# Mutating an antibody Fv against a DUF86 protein

The surface covered by this antibody Fv was a largely helical face of a DUF86 domain-containing protein from Schaalia cardiffensis, where leucine, methionine and isoleucine side chains lay among arginines and acidic residues. All structures and outcomes described here were computed, with each design judged at its predicted interface, and none was measured.

Target sequence: MTRESVSVEELIAALNELKAQVEWIVERGHGAFVASTSEAGVLQLAASHAVIRLQAIIEDFPEGFTQNNSDLPFPLVRGMRNRMAHGYHEIDPQILWRTAERDLPDLIESLLHHLDSSQ

Starting Fv: VH: DVQLVESGGGLVQPGGSRKLSCAASGFTFSNYHMHWVRQAPEMGLEWVAYIKPYDGKKYYGDTVKGRFTISRDNPKNTLFLQMTSLRSEDTAMYYCARALPFMGLNYGFIDYWGQGTSVTVSS VL: NIMLTQSPSSLAVSAGERVTMSCKSTQSLLLFLGQKSILAWYQQKPGQSPKLLIYWASTRESGVPDRFTGSGSGTDFTLTINSVQPEDLAVYYCHQNFNLSTFGGGTKLEIK

Predicted complex (target, then binder):
Amino acid sequence: MTRESVSVEELIAALNELKAQVEWIVERGHGAFVASTSEAGVLQLAASHAVIRLQAIIEDFPEGFTQNNSDLPFPLVRGMRNRMAHGYHEIDPQILWRTAERDLPDLIESLLHHLDSSQ
Amino acid sequence: DVQLVESGGGLVQPGGSRKLSCAASGFTFSNYHMHWVRQAPEMGLEWVAYIKPYDGKKYYGDTVKGRFTISRDNPKNTLFLQMTSLRSEDTAMYYCARALPFMGLNYGFIDYWGQGTSVTVSS
Amino acid sequence: NIMLTQSPSSLAVSAGERVTMSCKSTQSLLLFLGQKSILAWYQQKPGQSPKLLIYWASTRESGVPDRFTGSGSGTDFTLTINSVQPEDLAVYYCHQNFNLSTFGGGTKLEIK
């Protein structure tokens, strides 16, 4: 199976879809996200999974992209993903909210910008 | 040479409107989170608003939400603050501020401040 | 909203003395991404715009003298000036950008 099975256009589409999903989570509001409810639990799982999904999309990037864009926080994204896989029940909802509300959208936008520039 | 030059201040009546501008040069303006921060006479710093570089999403402090609008014109390297329904409490020096990017993310660390433009709201 | 409380509100010291000032947050400022506290210190000298001194709670901005030291994590932060110089006359502000953006009320440092 070749690297060319995932095009840059497909990566951009996946990033835009993920950004929209994260934005939907944030639109539910901070109160709904951090409450002691089943809805909050689902929102928190979705936000955690968005980090896992982002790492998976980054792993499909063209060879050398990570090395050529070392100013992007790829090691930090991998670290987030690894911490989530290790201790899902230990993540403070306030910290996860900041991740979904600001860090993930900002990172996705930066990745989209750099992918467009490389074409 | 990074430069941020604010303009558009002056005297305005309560209930009035005013639009501030900030001309940016010496950096790639379209890649930076930009802020407005104000300081009333003899008072501390108060964050007013920021605007994201790519999608233009906007965030406001509670004291100005609904009355002020931050905007940017990336081709012209210009940041704006549209102020409406002005009150005497809005009297301040208004600073244009650039957030230091860190690994492509914005953590709000302001590494460059303009000299400010003064707005006086007086009846 | 996250409140930052600075103390003392003002102080006066002689040149060469050690100064410590406090910034306390109503909520932890520790970010999941990078595991650092998103807190900065700014210096504002009379008649000037603010200048970044410290970011990430303890990292000095380029060109800032090493007599300035930031410390603390989570909710409790300290700025220390080990040997105050006459040019350090200023108001010092802490600032967070964990949730929106807020400044502390400031600590005014006067030199006798």

Numbering is sequential along each chain and follows no antibody scheme. Binder residues carry the prefix VH or VL, and residues without a prefix belong to the target. The starting Fv served as the first running best.

## VH K52->Q

Predicted binding for VH K52->Q showed a loss relative to the running best. The lysine, in CDR-H2, had formed a salt bridge with D106, and the glutamine variant could not be placed reliably on the target. Glutamine can hydrogen bond but has no charge to pair with an aspartate, which probably explained the loss. The lysine stayed.

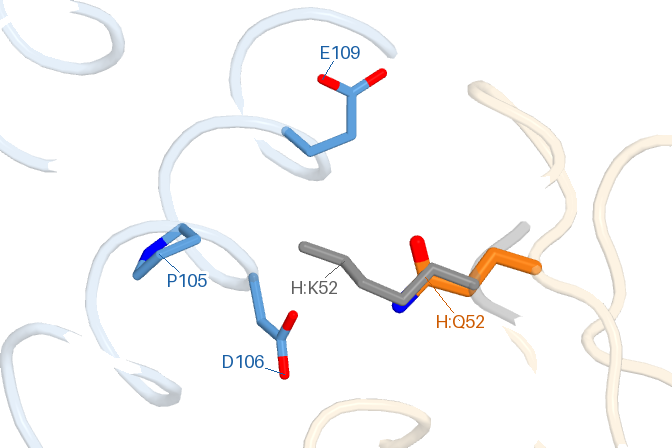
VH K52->Q near P105, D106 and E109, with the old side chain in gray, the new one in orange and target residues in blue. Here and below, any dashes link polar atoms that lie close in one sampled model; a bond that most other predictions lack is treated as absent in the text.

## VH L105->F with VL Q27->K

Together, VH L105->F and VL Q27->K seemed to hurt modelled binding. The CDR-H3 leucine had rested against P73, D106 and L107, while the CDR-L1 glutamine only grazed Q94. No dependable pose emerged for the variant. A rigid ring may have crowded the leucine's site, but the added lysine could also have been responsible. Neither mutation was kept.

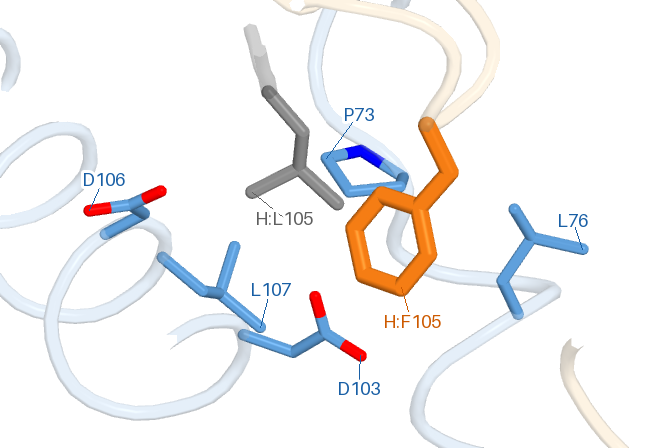
VH L105->F laid onto the earlier design's pose, beside P73, L76, D103, D106 and L107.

## VH F102->K

Versus the running best, VH F102->K was predicted to bind better. Neither side chain at this CDR-H3 position held a steady contact with the target, although neighboring VH M103 left P73 and settled against H114. The contacts did not clearly explain the gain; replacing an unengaged aromatic ring with a charged group may have let the loop sit differently. This design became the running best.

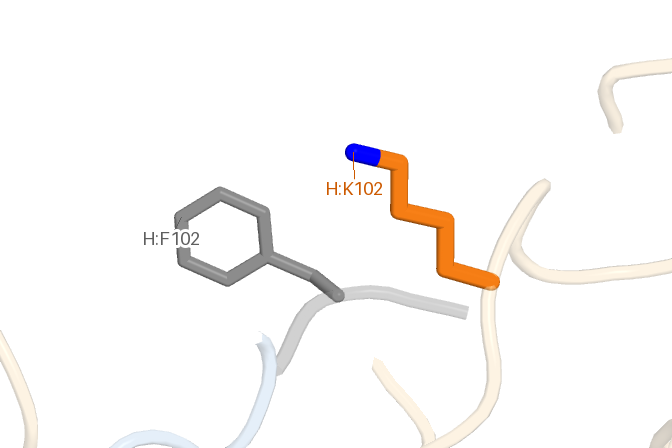
VH F102->K with the old binder laid onto the new pose, and no target residue near enough to be drawn.

## VL F32->I

VL F32->I was a loss for predicted binding. The CDR-L1 phenylalanine had filled a mostly hydrophobic patch formed by M80, R83, M84, I91 and I95, and with isoleucine the pose became uncertain. Isoleucine is also nonpolar, so shape was the likelier problem: it branches right next to the backbone, which may have suited neither the loop nor the patch. The mutation was dropped.

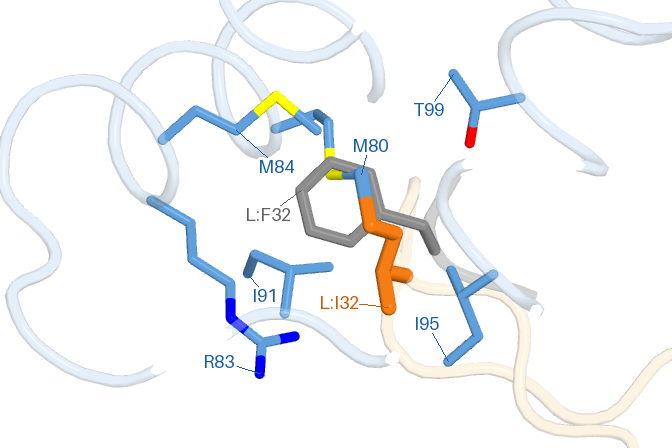
VL F32->I among M80, R83, M84, I91, I95 and T99.

## VL L100->F

The computed outcome for VL L100->F, with the running best as the point of comparison, was a wash. Leucine and phenylalanine at this CDR-L3 position both only brushed R102, so the ring apparently found little new surface. Elsewhere VH Y54 picked up contact with S110, without a clear benefit. The running best was unchanged.

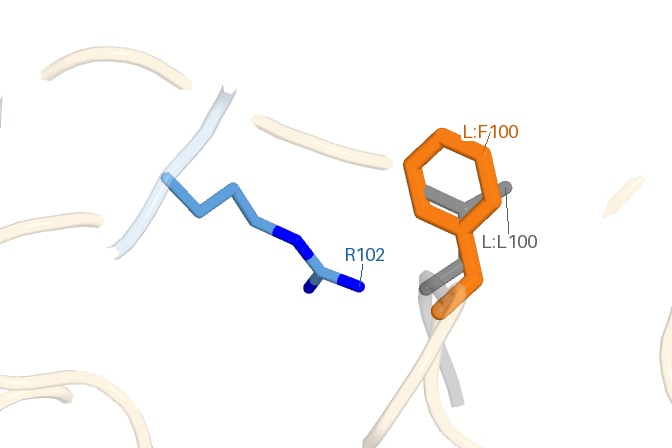
VL L100->F beside R102.

## VH Y54->S with VH G104->K

For VH Y54->S combined with VH G104->K, the predicted result was a loss against the running best. The CDR-H2 tyrosine had lain along E109 and H113, and the CDR-H3 glycine had lightly touched S110. The variant's position on the target was unresolved. Serine gave up a broad aromatic surface, while lysine added bulk where the backbone approached a helix. Either could have done the damage, and both were discarded.

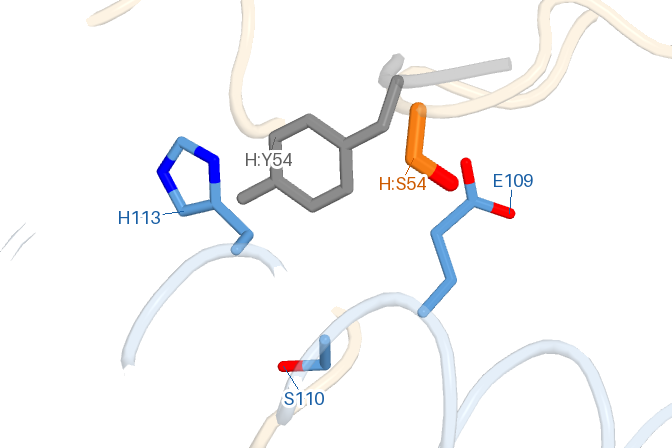
VH Y54->S laid onto the earlier design's pose, next to E109, S110 and H113.

## VL Q35->G

In the model, VL Q35->G appeared to hurt binding. The glutamine had leaned against R83, and the glycine variant lacked a trustworthy pose. Glycine removed that side chain and may also have loosened CDR-L1, the loop covering the hydrophobic patch. The glutamine was retained.

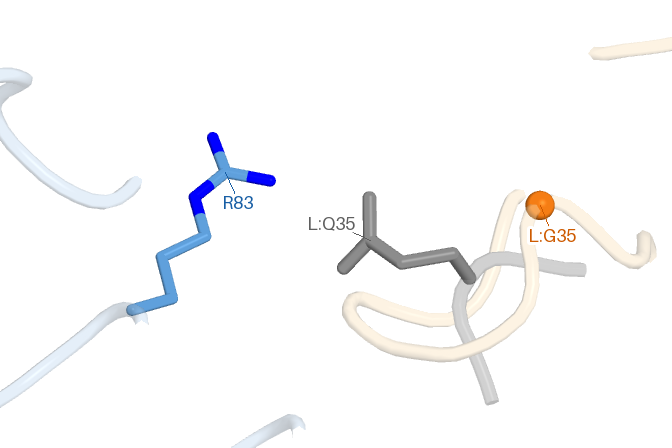
VL Q35->G beside R83.

## VH N31->K

VH N31->K was expected to bind worse than the running best. The CDR-H1 asparagine had made only glancing contact with H113, yet the lysine variant could not be positioned with confidence. So light a contact did not account for the loss, and the mutation was left behind.

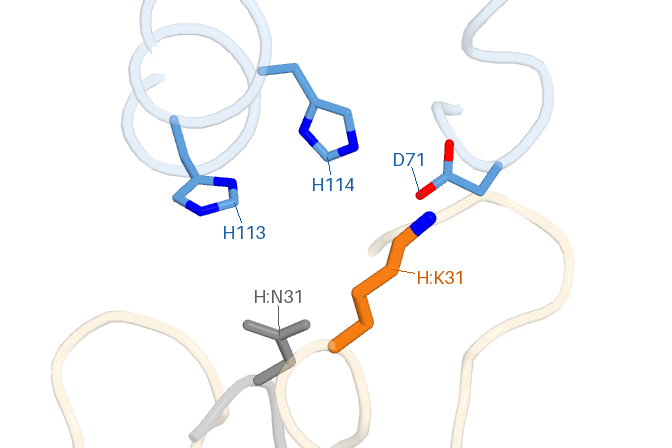
VH N31->K near D71, H113 and H114.

## VH K57->R with VL F32->R

The pair VH K57->R and VL F32->R was a large loss for predicted binding. The CDR-H2 lysine had formed a salt bridge with E23, the phenylalanine had occupied the patch around M80, M84 and I95, and no credible pose remained. The VH mutation preserved charge, whereas the VL mutation put a positive charge on a nonpolar surface beside R83. That made the latter the likelier cause, though neither was tested alone. Neither was carried forward.

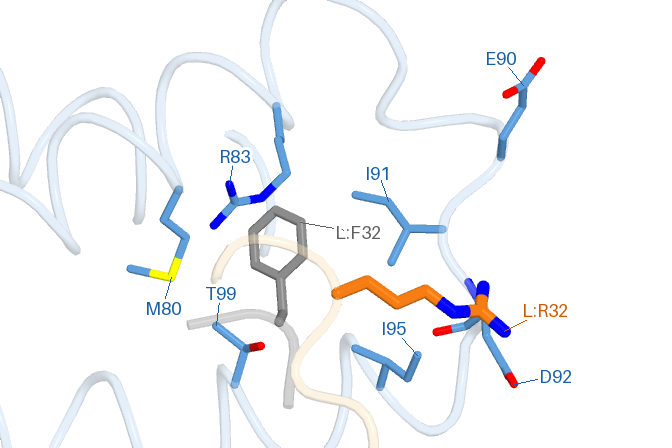
VL F32->R laid onto the earlier design's pose, among M80, R83, E90, I91, D92, I95 and T99.

## VL L31->W with VL N99->S

Compared with the running best, the modelled outcome for VL L31->W with VL N99->S was a gain. The CDR-L1 leucine had contacted R98; tryptophan instead lay against L76 and D103 and hydrogen bonded to D103. Its large ring and NH donor suit such a boundary between nonpolar and acidic surface.

In CDR-L3, the asparagine's faint contact with R102 gave way to a backbone hydrogen bond from the serine residue. VL I38 also met R98, and VH Y54 met S110. The credit could not be divided, and both mutations entered the running best.

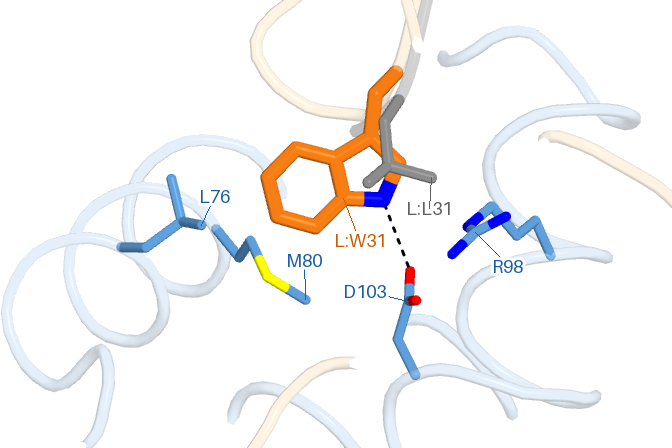
VL L31->W with L76, M80, R98 and D103.

## VL F32->L

When binding was computed for VL F32->L, the result was a gain over the running best. Leucine touched the same M80, R83, M84, I91 and I95 as phenylalanine had, while VH L105 lost contact with P73. These contacts alone did not explain the improvement. Leucine, like phenylalanine, branches farther from the backbone than isoleucine does, and may have kept the right reach with less bulk. The background now included VL W31, however, so the comparison with isoleucine was imperfect. The leucine was carried forward.

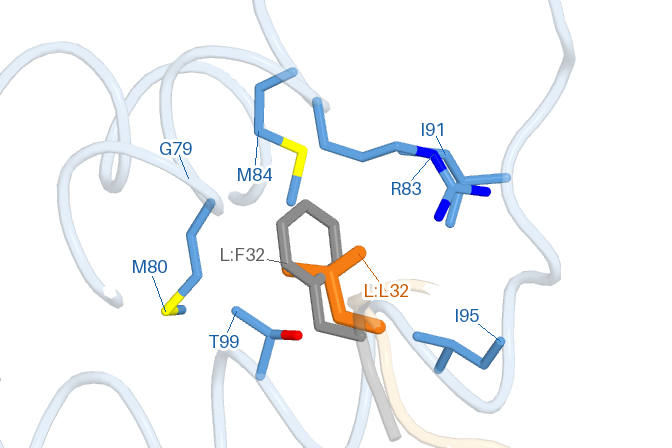
VL F32->L among G79, M80, R83, M84, I91, I95 and T99.

## VH L105->I with VL L100->W

VH L105->I together with VL L100->W seemed to help predicted binding. The VH leucine had by then been contacting L76, D103 and L107; isoleucine kept D103 and L107, and adjacent VH G104 gained a backbone hydrogen bond to S110. The VL tryptophan lay against E101 and R102, where leucine and phenylalanine had merely skimmed R102. Its larger ring plausibly supplied the missing reach, though its contribution was not isolated. Both mutations joined the running best.

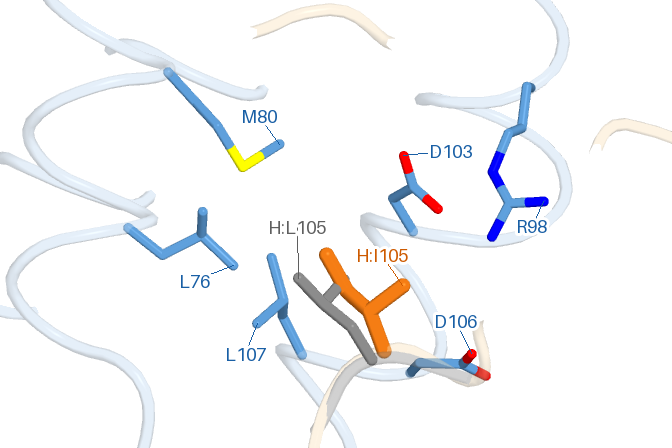
VH L105->I near L76, M80, R98, D103, D106 and L107.

## VL L33->F

Against the running best, VL L33->F was predicted to bind worse. This CDR-L1 leucine had fitted against G79, M80 and R83, whereas phenylalanine retained only M80. VL W31 gained packing against D103, but VL L32 lost R83, M84 and I91. The ring seemed to have displaced its neighbor from the patch, and the leucine was kept.

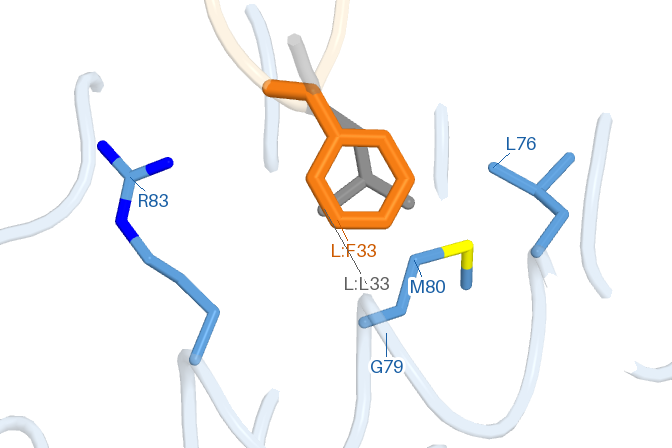
VL L33->F beside L76, G79, M80 and R83.

## VH I105->V with VL F98->L

VH I105->V with VL F98->L was a large loss for computed binding. The shorter valine kept L107 but lost D103. In CDR-L3, phenylalanine had covered Q94, I95 and R98, while leucine retained only R98, including the backbone hydrogen bond.

VL Q27 also lost Q94, VL L32 lost R83, and VL I38 lost R98. New packing of VL W31 on D103 and a backbone hydrogen bond between VL N97 and R102 evidently did not compensate. The pair was set aside.

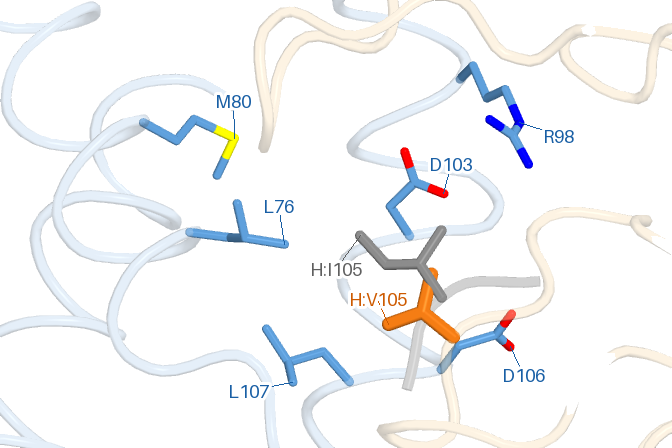
VH I105->V near L76, M80, R98, D103, D106 and L107.

## VL F98->L

For VL F98->L alone, the predicted outcome relative to the running best was a large loss. The backbone hydrogen bond to R98 survived, but packing against Q94, I95 and R98 disappeared, as did the contact between VL Q27 and Q94. Leucine apparently could not replace the broad, flat ring. This mutation sufficed for a loss like that of the preceding design, leaving the valine's own effect unknown. The phenylalanine stayed.

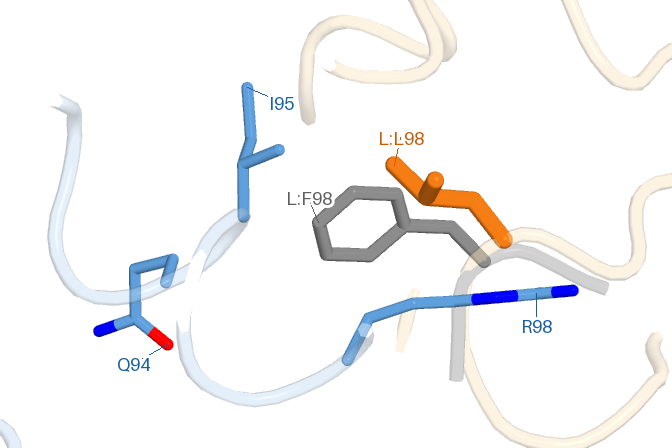
VL F98->L beside Q94, I95 and R98.

## The final design

The overall best carried VH F102->K and VH L105->I, together with VL L31->W, VL F32->L, VL N99->S and VL L100->W. It was predicted to bind far better than the starting Fv, with a confidently modelled interface. In that model VH K102 formed a salt bridge with D71, a contact not seen when the lysine was introduced.

Final Fv: VH: DVQLVESGGGLVQPGGSRKLSCAASGFTFSNYHMHWVRQAPEMGLEWVAYIKPYDGKKYYGDTVKGRFTISRDNPKNTLFLQMTSLRSEDTAMYYCARALPKMGINYGFIDYWGQGTSVTVSS VL: NIMLTQSPSSLAVSAGERVTMSCKSTQSLLWLLGQKSILAWYQQKPGQSPKLLIYWASTRESGVPDRFTGSGSGTDFTLTINSVQPEDLAVYYCHQNFSWSTFGGGTKLEIK

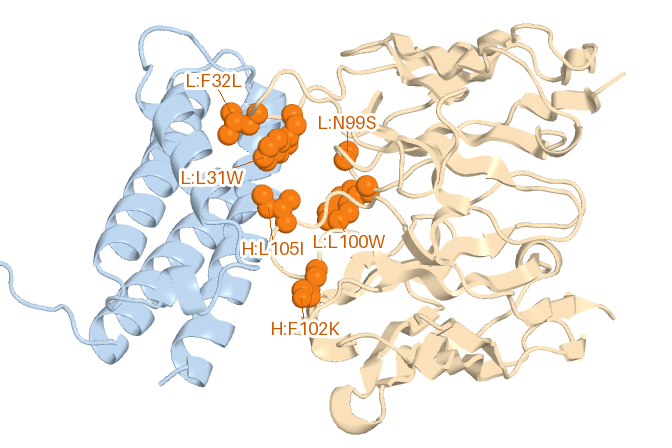
The whole final complex, with the target in pale blue, the binder in pale orange and side chains that differ from the start as orange spheres.

## What the predictions favored on this target

On the patch around M80, R83, M84, I91 and I95, the predictions favored leucines at VL 32 and VL 33, with glutamine retained at VL 35. Phenylalanine at VL 98, across Q94, I95 and R98, had the strongest support from a single mutation. Tryptophans at VL 31, by L76 and D103, and at VL 100, by E101 and R102, belonged to favorable pairs, as did VL S99 and VH I105.

The acidic side of the site favored lysine at VH 52, facing D106, and at VH 102, near D71. VH Y54 along E109 and H113, and VH G104 by S110, looked worth preserving, although they were only mutated together. Hydrogen bonds from VH Y50 and CDR-L3 to R102, and from the CDR-L3 backbone to R98, completed the polar core.

The predictions argued against removing the charge at VH 52, shrinking the ring at VL 98, and placing lysine at VH 31, phenylalanine at VL 33 or glycine at VL 35. At VL 32 they disfavored isoleucine and probably a positive charge. Nonpolar side chains were not interchangeable on this surface, and each position favored its own size and shape.